Antibody substitutions at the surface of a YozE SAM-like domain

A tryptophan flanked by aspartates marked the antibody's site on the target, a YozE SAM-like domain-containing protein from Sphingomonadales. All structures and outcomes here were predicted by computation, and none was tested experimentally.

Target sequence: MPDTNDPESYLRKREPFGRWLIAQRDRGDWVDDLANAARGDRTFPKDGDPEAVRAHLRAQQADGDVFQAVDDAETDWLSY

Starting antibody Fv: VH: QVQLVQSGAEVKKPGASVKVSCKASGYTSTPYSIHWVRQAPGQGLEWMGRINIDDGNTKYAPRLQDRVTMTRDTSTSTVYMELSSLRSEDTAVYYCARNVYSIINFGSGLDYWGQGTTVTVSS VL: DVVMTQSPLSLPVTLGQPASISCKSSQSLVYGEGVIRLNWFQQRPGQSPRRLIYKASNRDSGVPDRFSGSGSGTDFTLKISRVEAEDVGVYYCMQHYKSPITFGQGTRLEIK

The two are predicted to dock like this:
Amino acid sequence: MPDTNDPESYLRKREPFGRWLIAQRDRGDWVDDLANAARGDRTFPKDGDPEAVRAHLRAQQADGDVFQAVDDAETDWLSY
Amino acid sequence: QVQLVQSGAEVKKPGASVKVSCKASGYTSTPYSIHWVRQAPGQGLEWMGRINIDDGNTKYAPRLQDRVTMTRDTSTSTVYMELSSLRSEDTAVYYCARNVYSIINFGSGLDYWGQGTTVTVSS
Amino acid sequence: DVVMTQSPLSLPVTLGQPASISCKSSQSLVYGEGVIRLNWFQQRPGQSPRRLIYKASNRDSGVPDRFSGSGSGTDFTLKISRVEAEDVGVYYCMQHYKSPITFGQGTRLEIK
């Protein structure tokens, strides 16, 4: 439920990170690649926070470079 | 194993359109896009754009965006590239190439290429 | 657009000798702490391009170990330690850091 004393509260962090991430495209950076991979992953934690996403990727033995893309995505999601 | 098989050579007149197909086979369920790259005779490689197979999302090179259209048929694992208002400088070999969105080998691009389709535009 | 500049454009080499091809980008191709969006391709006469190197230095499966890639930022090099007859062709660097994807002009390697 949004905080009525902060008019931006219901616009920020309303989406879980996983759902926000899979919606990313046409950014022109490597978060697009991560989002494309995530959309094809039936087990991707769409309701998860950034740490749930990282845990999922570790369990799948993701390339270490992926986690830097997750860091960039999280930064943007938090500023959303 | 992955194979990209393209449609055969085309001869066109200026002002016409051409539609080239690229069929992927030997493929897993990993998401991918098909990129199109052309090469005029004796020249280098020019990226034309790409289409994501899963959702049909496209991105085109700015120089070509008003003349190029990419589509897909997921039931046949085939993508199509259509170039309209052809000119003599569009004479080239047109290649499709794959980009796989893998978390295991992240950021690797254009690992497999089709055999090429020669398009000749002459009056 | 990111401009990719190769040198030399023509590279005659004696069999068994090393070859070196330079590729320079108009801007950095590195994400984060070293993720490099630079690939090298070989195009033998009459054939489609074949990827040799991805992420500046990773050799593809089936590529002979006489091929190596190096560099970061804006300056990249492809080396062939001992050129063989089958290495004749055109070599391209490619960036996929920013859209549109762009290639270098190509370096034609020939046996002299």

Numbering is sequential along each chain, and antibody residues are labelled heavy or light. At the start, light Tyr31, light Val35 and heavy Phe106 gathered around target Trp30, while heavy Ile103 lay against a hydrophobic patch including target Leu57 and Val66. Salt bridges bordered these contacts. Each round modified the best design so far, called the reference.

1. The first round combined heavy N57Y, Y101A and I103F with light K98T. Heavy Tyr101 had rested on target Asp33, Asn36 and Ala37, and heavy Ile103 on the hydrophobic patch; the others made only glancing contact. For this variant, predicted binding deteriorated. Heavy Phe103 reached target Leu34 and Phe44, and heavy Tyr57 hydrogen-bonded to target Asp26, but heavy Ala101 kept only target Asn36. Losing the tyrosine ring may have outweighed the gains.

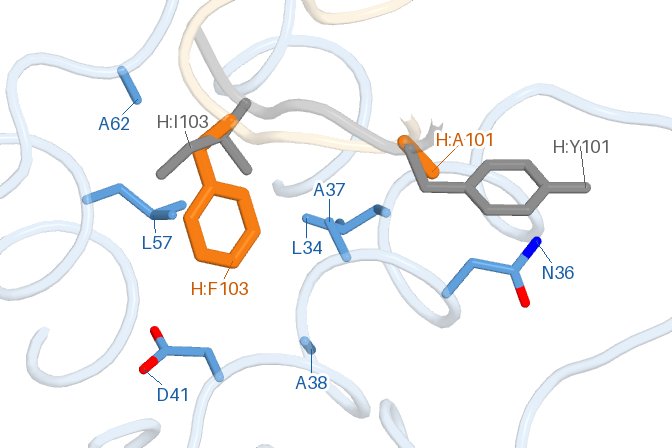
Heavy I103F and Y101A near target Leu34, Asn36, Ala37 and Leu57, with old side chains gray, new ones orange and target residues blue. These views use one predicted model apiece and draw its polar contacts as dashes; the text follows the consensus of the predictions, so the two can differ.

2. Heavy D55Y replaced the salt-bridge partner of target Arg25, and light G32L replaced a glycine that grazed target Trp30 and Gln68. Compared with the reference, the pair was predicted to reduce affinity sharply. No reliable bound arrangement emerged, so the lost charge pair and crowding in the light loop remained only possible causes.

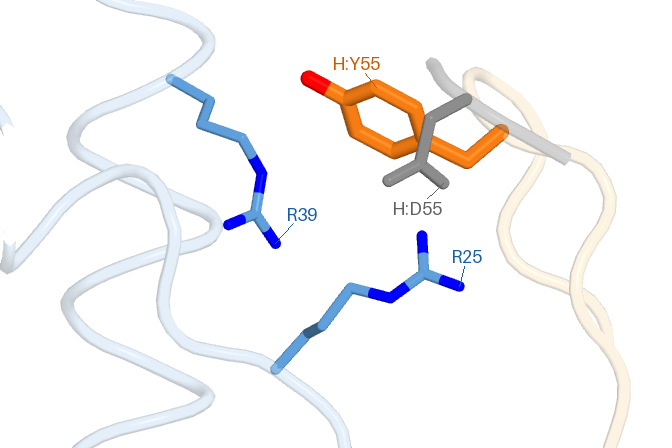
Heavy D55Y beside target Arg25 and Arg39.

3. Heavy I104H altered a residue skimming target Gln60, Gln61 and Asp63, while light R37N altered one salt-bridged to target Asp33. By the model's reckoning, this was a far weaker binder than the reference. Its placement was uncertain, but a short, neutral asparagine could not have reproduced the arginine's charge pairing.

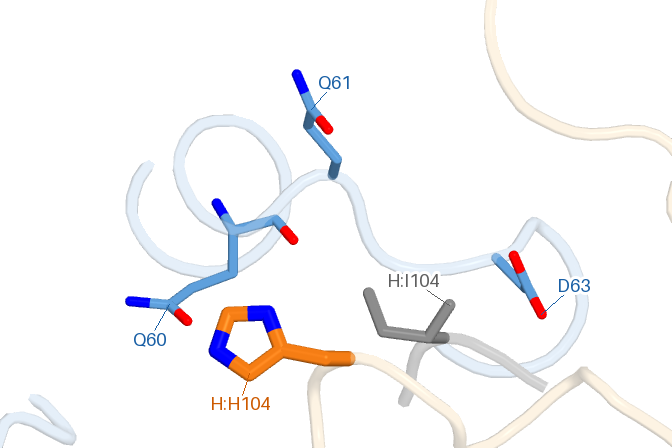
Heavy I104H beside target Gln60, Gln61 and Asp63.

4. Heavy D55Y and Y101N changed the partner of target Arg25 and the ring lying on target Asp33, Asn36 and Ala37. For this variant, computed binding deteriorated greatly. The complex could not be modelled with confidence; giving up both a salt bridge and a broad packing surface was a plausible cause.

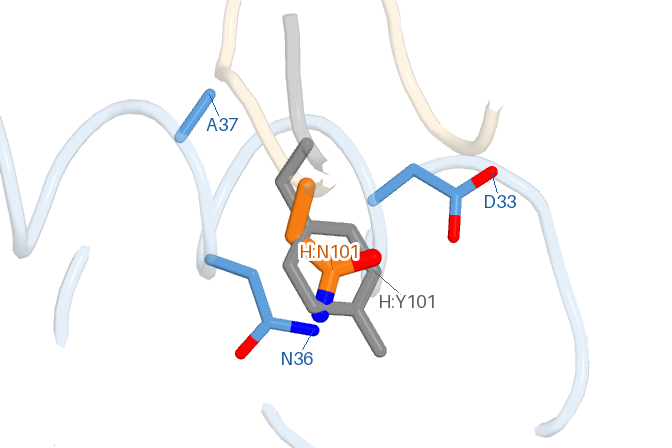
Heavy Y101N, overlaid on the reference pose, with target Asp33, Asn36 and Ala37.

5. Heavy Y101N was next paired with light R37K, at positions that both contacted target Asp33. Relative to the reference, these substitutions were predicted to lower affinity steeply. No dependable pose resulted. Lysine retained the positive charge, suggesting that the tyrosine ring, the arginine's shape or both mattered.

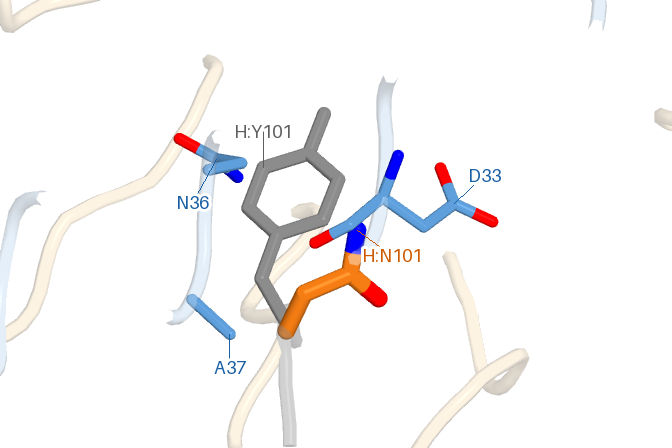
Heavy Y101N with target Asp33, Asn36 and Ala37.

6. Heavy I103W and light V35I enlarged two hydrophobic residues. Heavy Ile103 had touched target Leu57, Gln60, Ala62 and Val66, and light Val35 had touched target Trp30 and Asp65. The model rated the variant a stronger binder, and it became the reference. Heavy Trp103 kept the old contacts, including a backbone hydrogen bond with target Asp63, added target Leu34, Ala37, Ala38 and Phe44, and hydrogen-bonded to target Asp41. Light Ile35 gained target Gln68, while heavy Phe106 lost its packing against target Trp30 and Asp63. An indole, with its broad face and NH donor, plausibly suited a hydrophobic patch edged by aspartate, although neither substitution was tried alone.

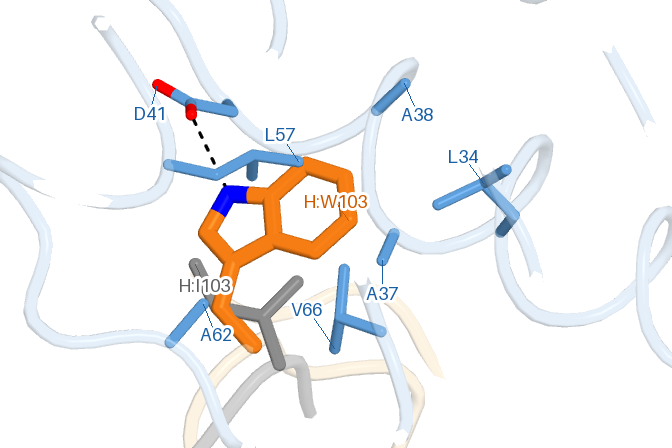
Heavy I103W among target Leu34, Ala37, Ala38, Asp41, Leu57, Ala62 and Val66.

7. Heavy D55W and Y101N came with light I35T and K55R. The old heavy residues had engaged target Arg25, Asn36 and Ala37; light Ile35 had touched target Trp30, Asp65 and Gln68, and light Lys55 had bridged target Asp63 and Asp65. For this variant, predicted binding fell markedly. Without a trustworthy pose, no single cause stood out, though heavy positions 55 and 101 had both figured in earlier losses.

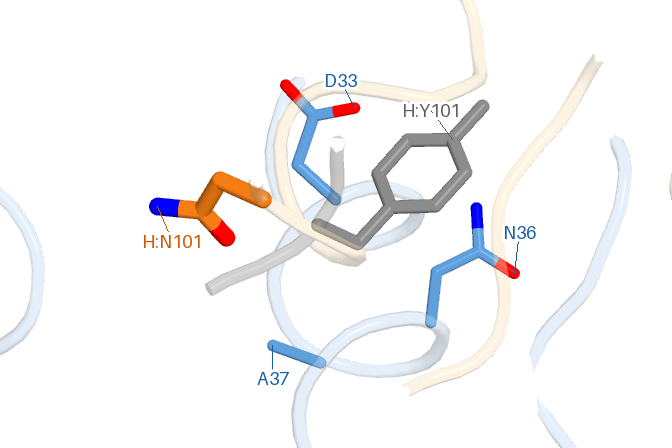
Heavy Y101N, superimposed on the reference pose, near target Asp33, Asn36 and Ala37.

8. Heavy S29M, N57T and F106V accompanied light Y31E. Heavy Ser29 had brushed target Gly40, and heavy Asn57 had hydrogen-bonded to target Asp26. Heavy Phe106 had nestled among target Asp33, Leu34, Asp65, Val66 and Ala69, with light Tyr31 against target Asp29 and Trp30. Compared with the reference, the set was predicted to reduce affinity severely. The binding geometry was unresolved. Removing aromatic rings probably cost packing, and the acidic surface may have repelled the glutamate.

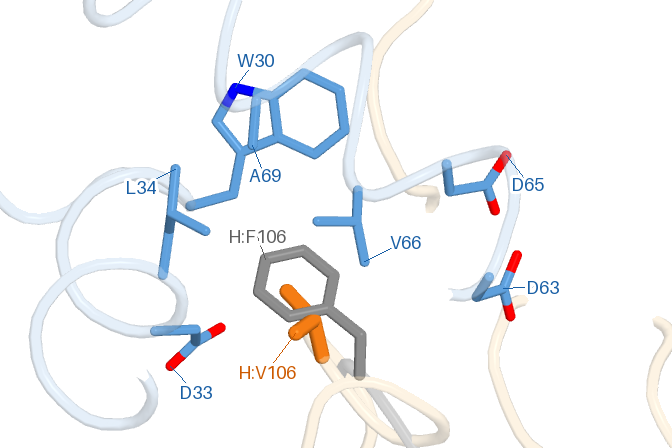
Heavy F106V among target Trp30, Asp33, Leu34, Asp65, Val66 and Ala69.

9. Heavy P31G was combined with light E33I, I35W and R37K. The proline had rested on target Gly40, the glutamate had made a backbone hydrogen bond to target Gln68, the isoleucine had touched target Trp30, Asp65 and Gln68, and the arginine had paired with target Asp33. By the model's reckoning, the variant bound more weakly than the reference. Light Lys37 preserved the salt bridge, but light Trp35 traded target Asp65 and Gln68 for Asp33, and the other new residues made only faint contact. Several small losses may have added up.

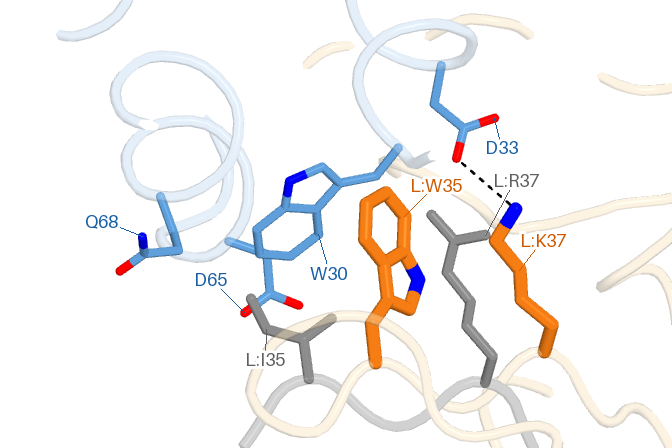
Light I35W and R37K with target Trp30, Asp33, Asp65 and Gln68.

10. Heavy S29G, T30N and N99Q came with light E33N. Of the old heavy residues, only Ser29 even grazed the target, at Gly40; light Glu33 had its backbone bond to target Gln68. For this variant, predicted binding improved, making it the reference. Heavy Gln99 hydrogen-bonded to target Asp33, and heavy Phe106 regained target Asp63. Light Asn33 only brushed target Gln68, and heavy Gly29 and Asn30 made no lasting contact. Glutamine's extra reach may have helped, as may shedding a negative charge near an acidic target.

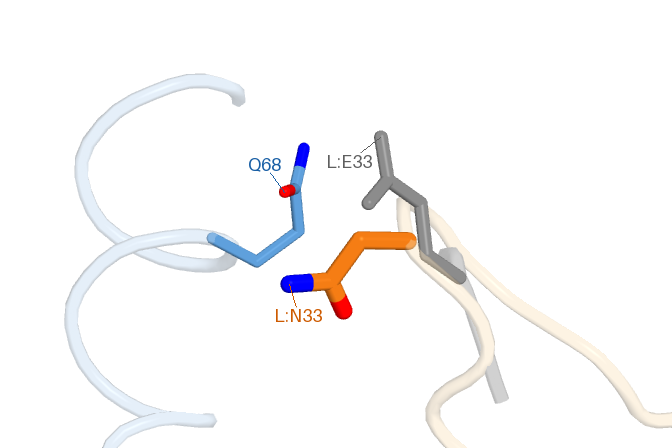
Light E33N beside target Gln68.

11. Heavy P31K replaced the proline on target Gly40, and light Y97P replaced a tyrosine that just reached target Gly28. Against the reference, the pair was predicted to cut affinity greatly. The contacts did not explain this: both persisted, and heavy Lys31 added a hydrogen bond to the backbone of target Gly40. Removing one proline and introducing another may have disturbed the loops.

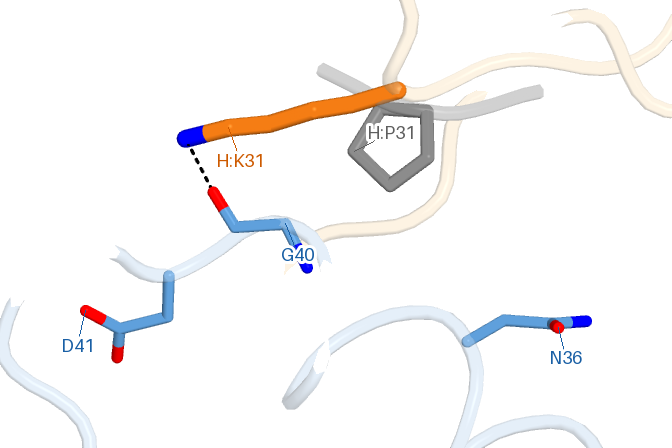
Heavy P31K near target Asn36, Gly40 and Asp41.

12. Heavy N52H and Y101L changed an asparagine hydrogen-bonded to target Asn36 and the tyrosine covering target Asp33, Asn36 and Ala37. The model judged this a much weaker binder than the reference. Heavy His52 kept the hydrogen bond, but heavy Leu101 touched only target Asn36, and heavy Phe106 lost target Asp63. Like alanine earlier, leucine seemed unable to cover the helix as the flat ring had.

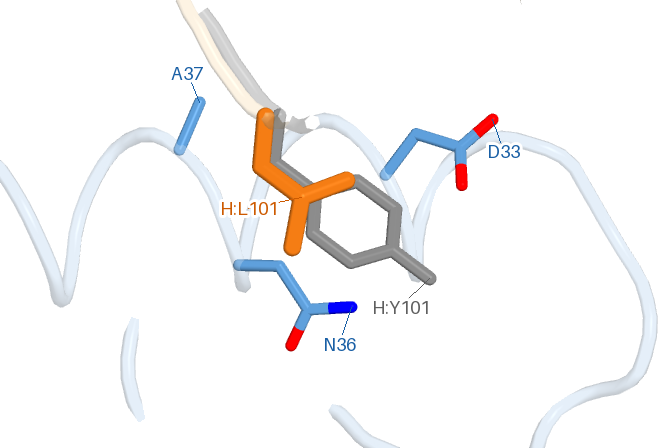
Heavy Y101L with target Asp33, Asn36 and Ala37.

13. Heavy N105Y and S108R replaced an asparagine in slight contact with target Asp63 and a serine with no consistent target partner. For this variant, computed binding improved, and it became the reference. Heavy Arg108 formed a salt bridge with target Asp63, against which heavy Phe106 no longer packed, while heavy Tyr105 made no stable contact. The added charge pair was the likelier explanation, although it was not isolated.

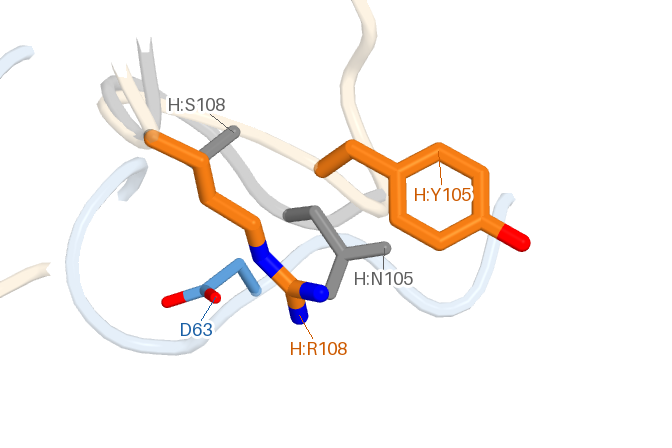
Heavy S108R and N105Y with target Asp63.

14. Heavy S102F changed a serine grazing target Ala37, and light Y97Q changed a tyrosine by then lacking regular target contact. Compared with the reference, they were predicted to reduce affinity sharply. Heavy Phe102 found no steady partner, and light Gln97 only skimmed target Trp30. Light Tyr31 exchanged target Asp29 for Gln68 and Asp72, light Arg37 met target Trp30, and heavy Phe106 lost target Asp65. These scattered changes suggested an unfavorable shift of the interface.

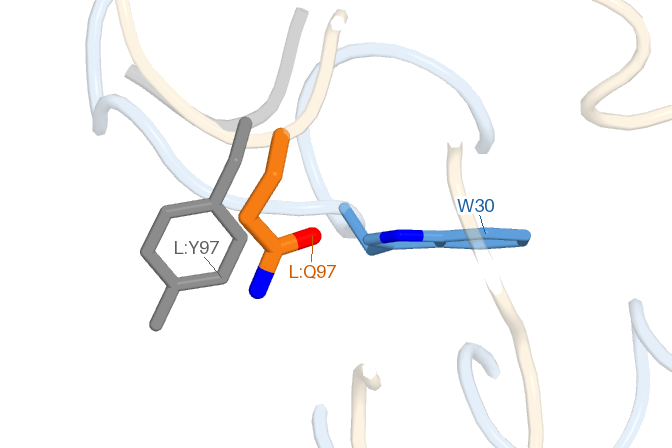
Light Y97Q beside target Trp30.

15. Heavy W103I and light I35A shrank the tryptophan spanning the hydrophobic patch and the isoleucine against target Trp30 and Asp65. By the model's reckoning, the variant was about as good a binder as the reference, which was retained. Heavy Ile103 kept target Leu57, Gln60, Ala62 and the backbone bond to Asp63, and light Ala35 kept its predecessor's partners. Heavy Arg108 lost its salt bridge, but heavy Phe106 recovered target Trp30 and Asp63. That repacking may have compensated, cautioning against crediting the tryptophan alone for round 6.

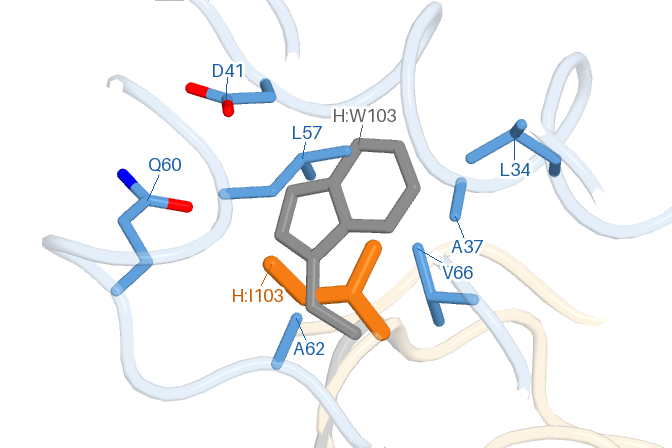
Heavy W103I among target Leu34, Ala37, Asp41, Leu57, Gln60, Ala62 and Val66.

The best design came from round 13 and was predicted to bind far better than the start. It carried heavy S29G, T30N, N99Q, I103W, N105Y and S108R, with light E33N and V35I.

Final sequence: VH: QVQLVQSGAEVKKPGASVKVSCKASGYTGNPYSIHWVRQAPGQGLEWMGRINIDDGNTKYAPRLQDRVTMTRDTSTSTVYMELSSLRSEDTAVYYCARQVYSWIYFGRGLDYWGQGTTVTVSS VL: DVVMTQSPLSLPVTLGQPASISCKSSQSLVYGNGIIRLNWFQQRPGQSPRRLIYKASNRDSGVPDRFSGSGSGTDFTLKISRVEAEDVGVYYCMQHYKSPITFGQGTRLEIK

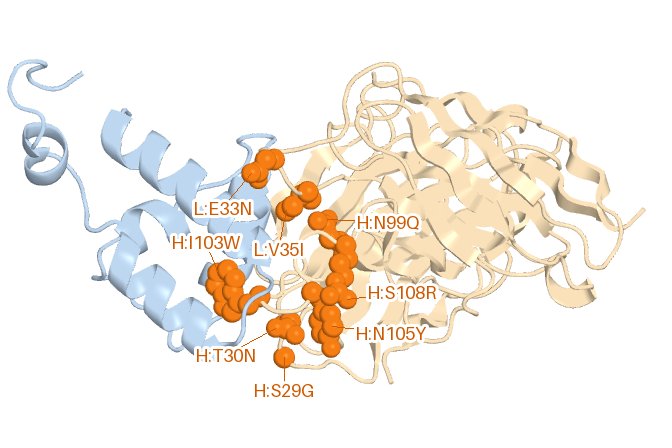
The final complex, with the target pale blue, the antibody pale orange and side chains differing from the start as orange spheres.

Overall, the predictions favored an aromatic core: heavy Tyr101 on target Asn36 and Ala37, heavy Phe106 against target Leu34 and Val66, and light Tyr31 on target Trp30. Heavy position 103 suited a hydrophobic residue, tryptophan or isoleucine, with its backbone bonded to target Asp63, and light position 35 suited a small or medium aliphatic one. Around the core, they favored complementary charges: light Arg37, light Lys55 and heavy Arg108 facing the target's Asp33, Asp63 and Asp65, and heavy Asp55 facing target Arg25.

The predictions disfavored variants that shrank heavy Tyr101 or Phe106, made heavy Asp55 aromatic, or replaced light Arg37, light Tyr31, heavy Pro31 or even the peripheral light Tyr97. Because substitutions always came in groups, each of these preferences remained an inference.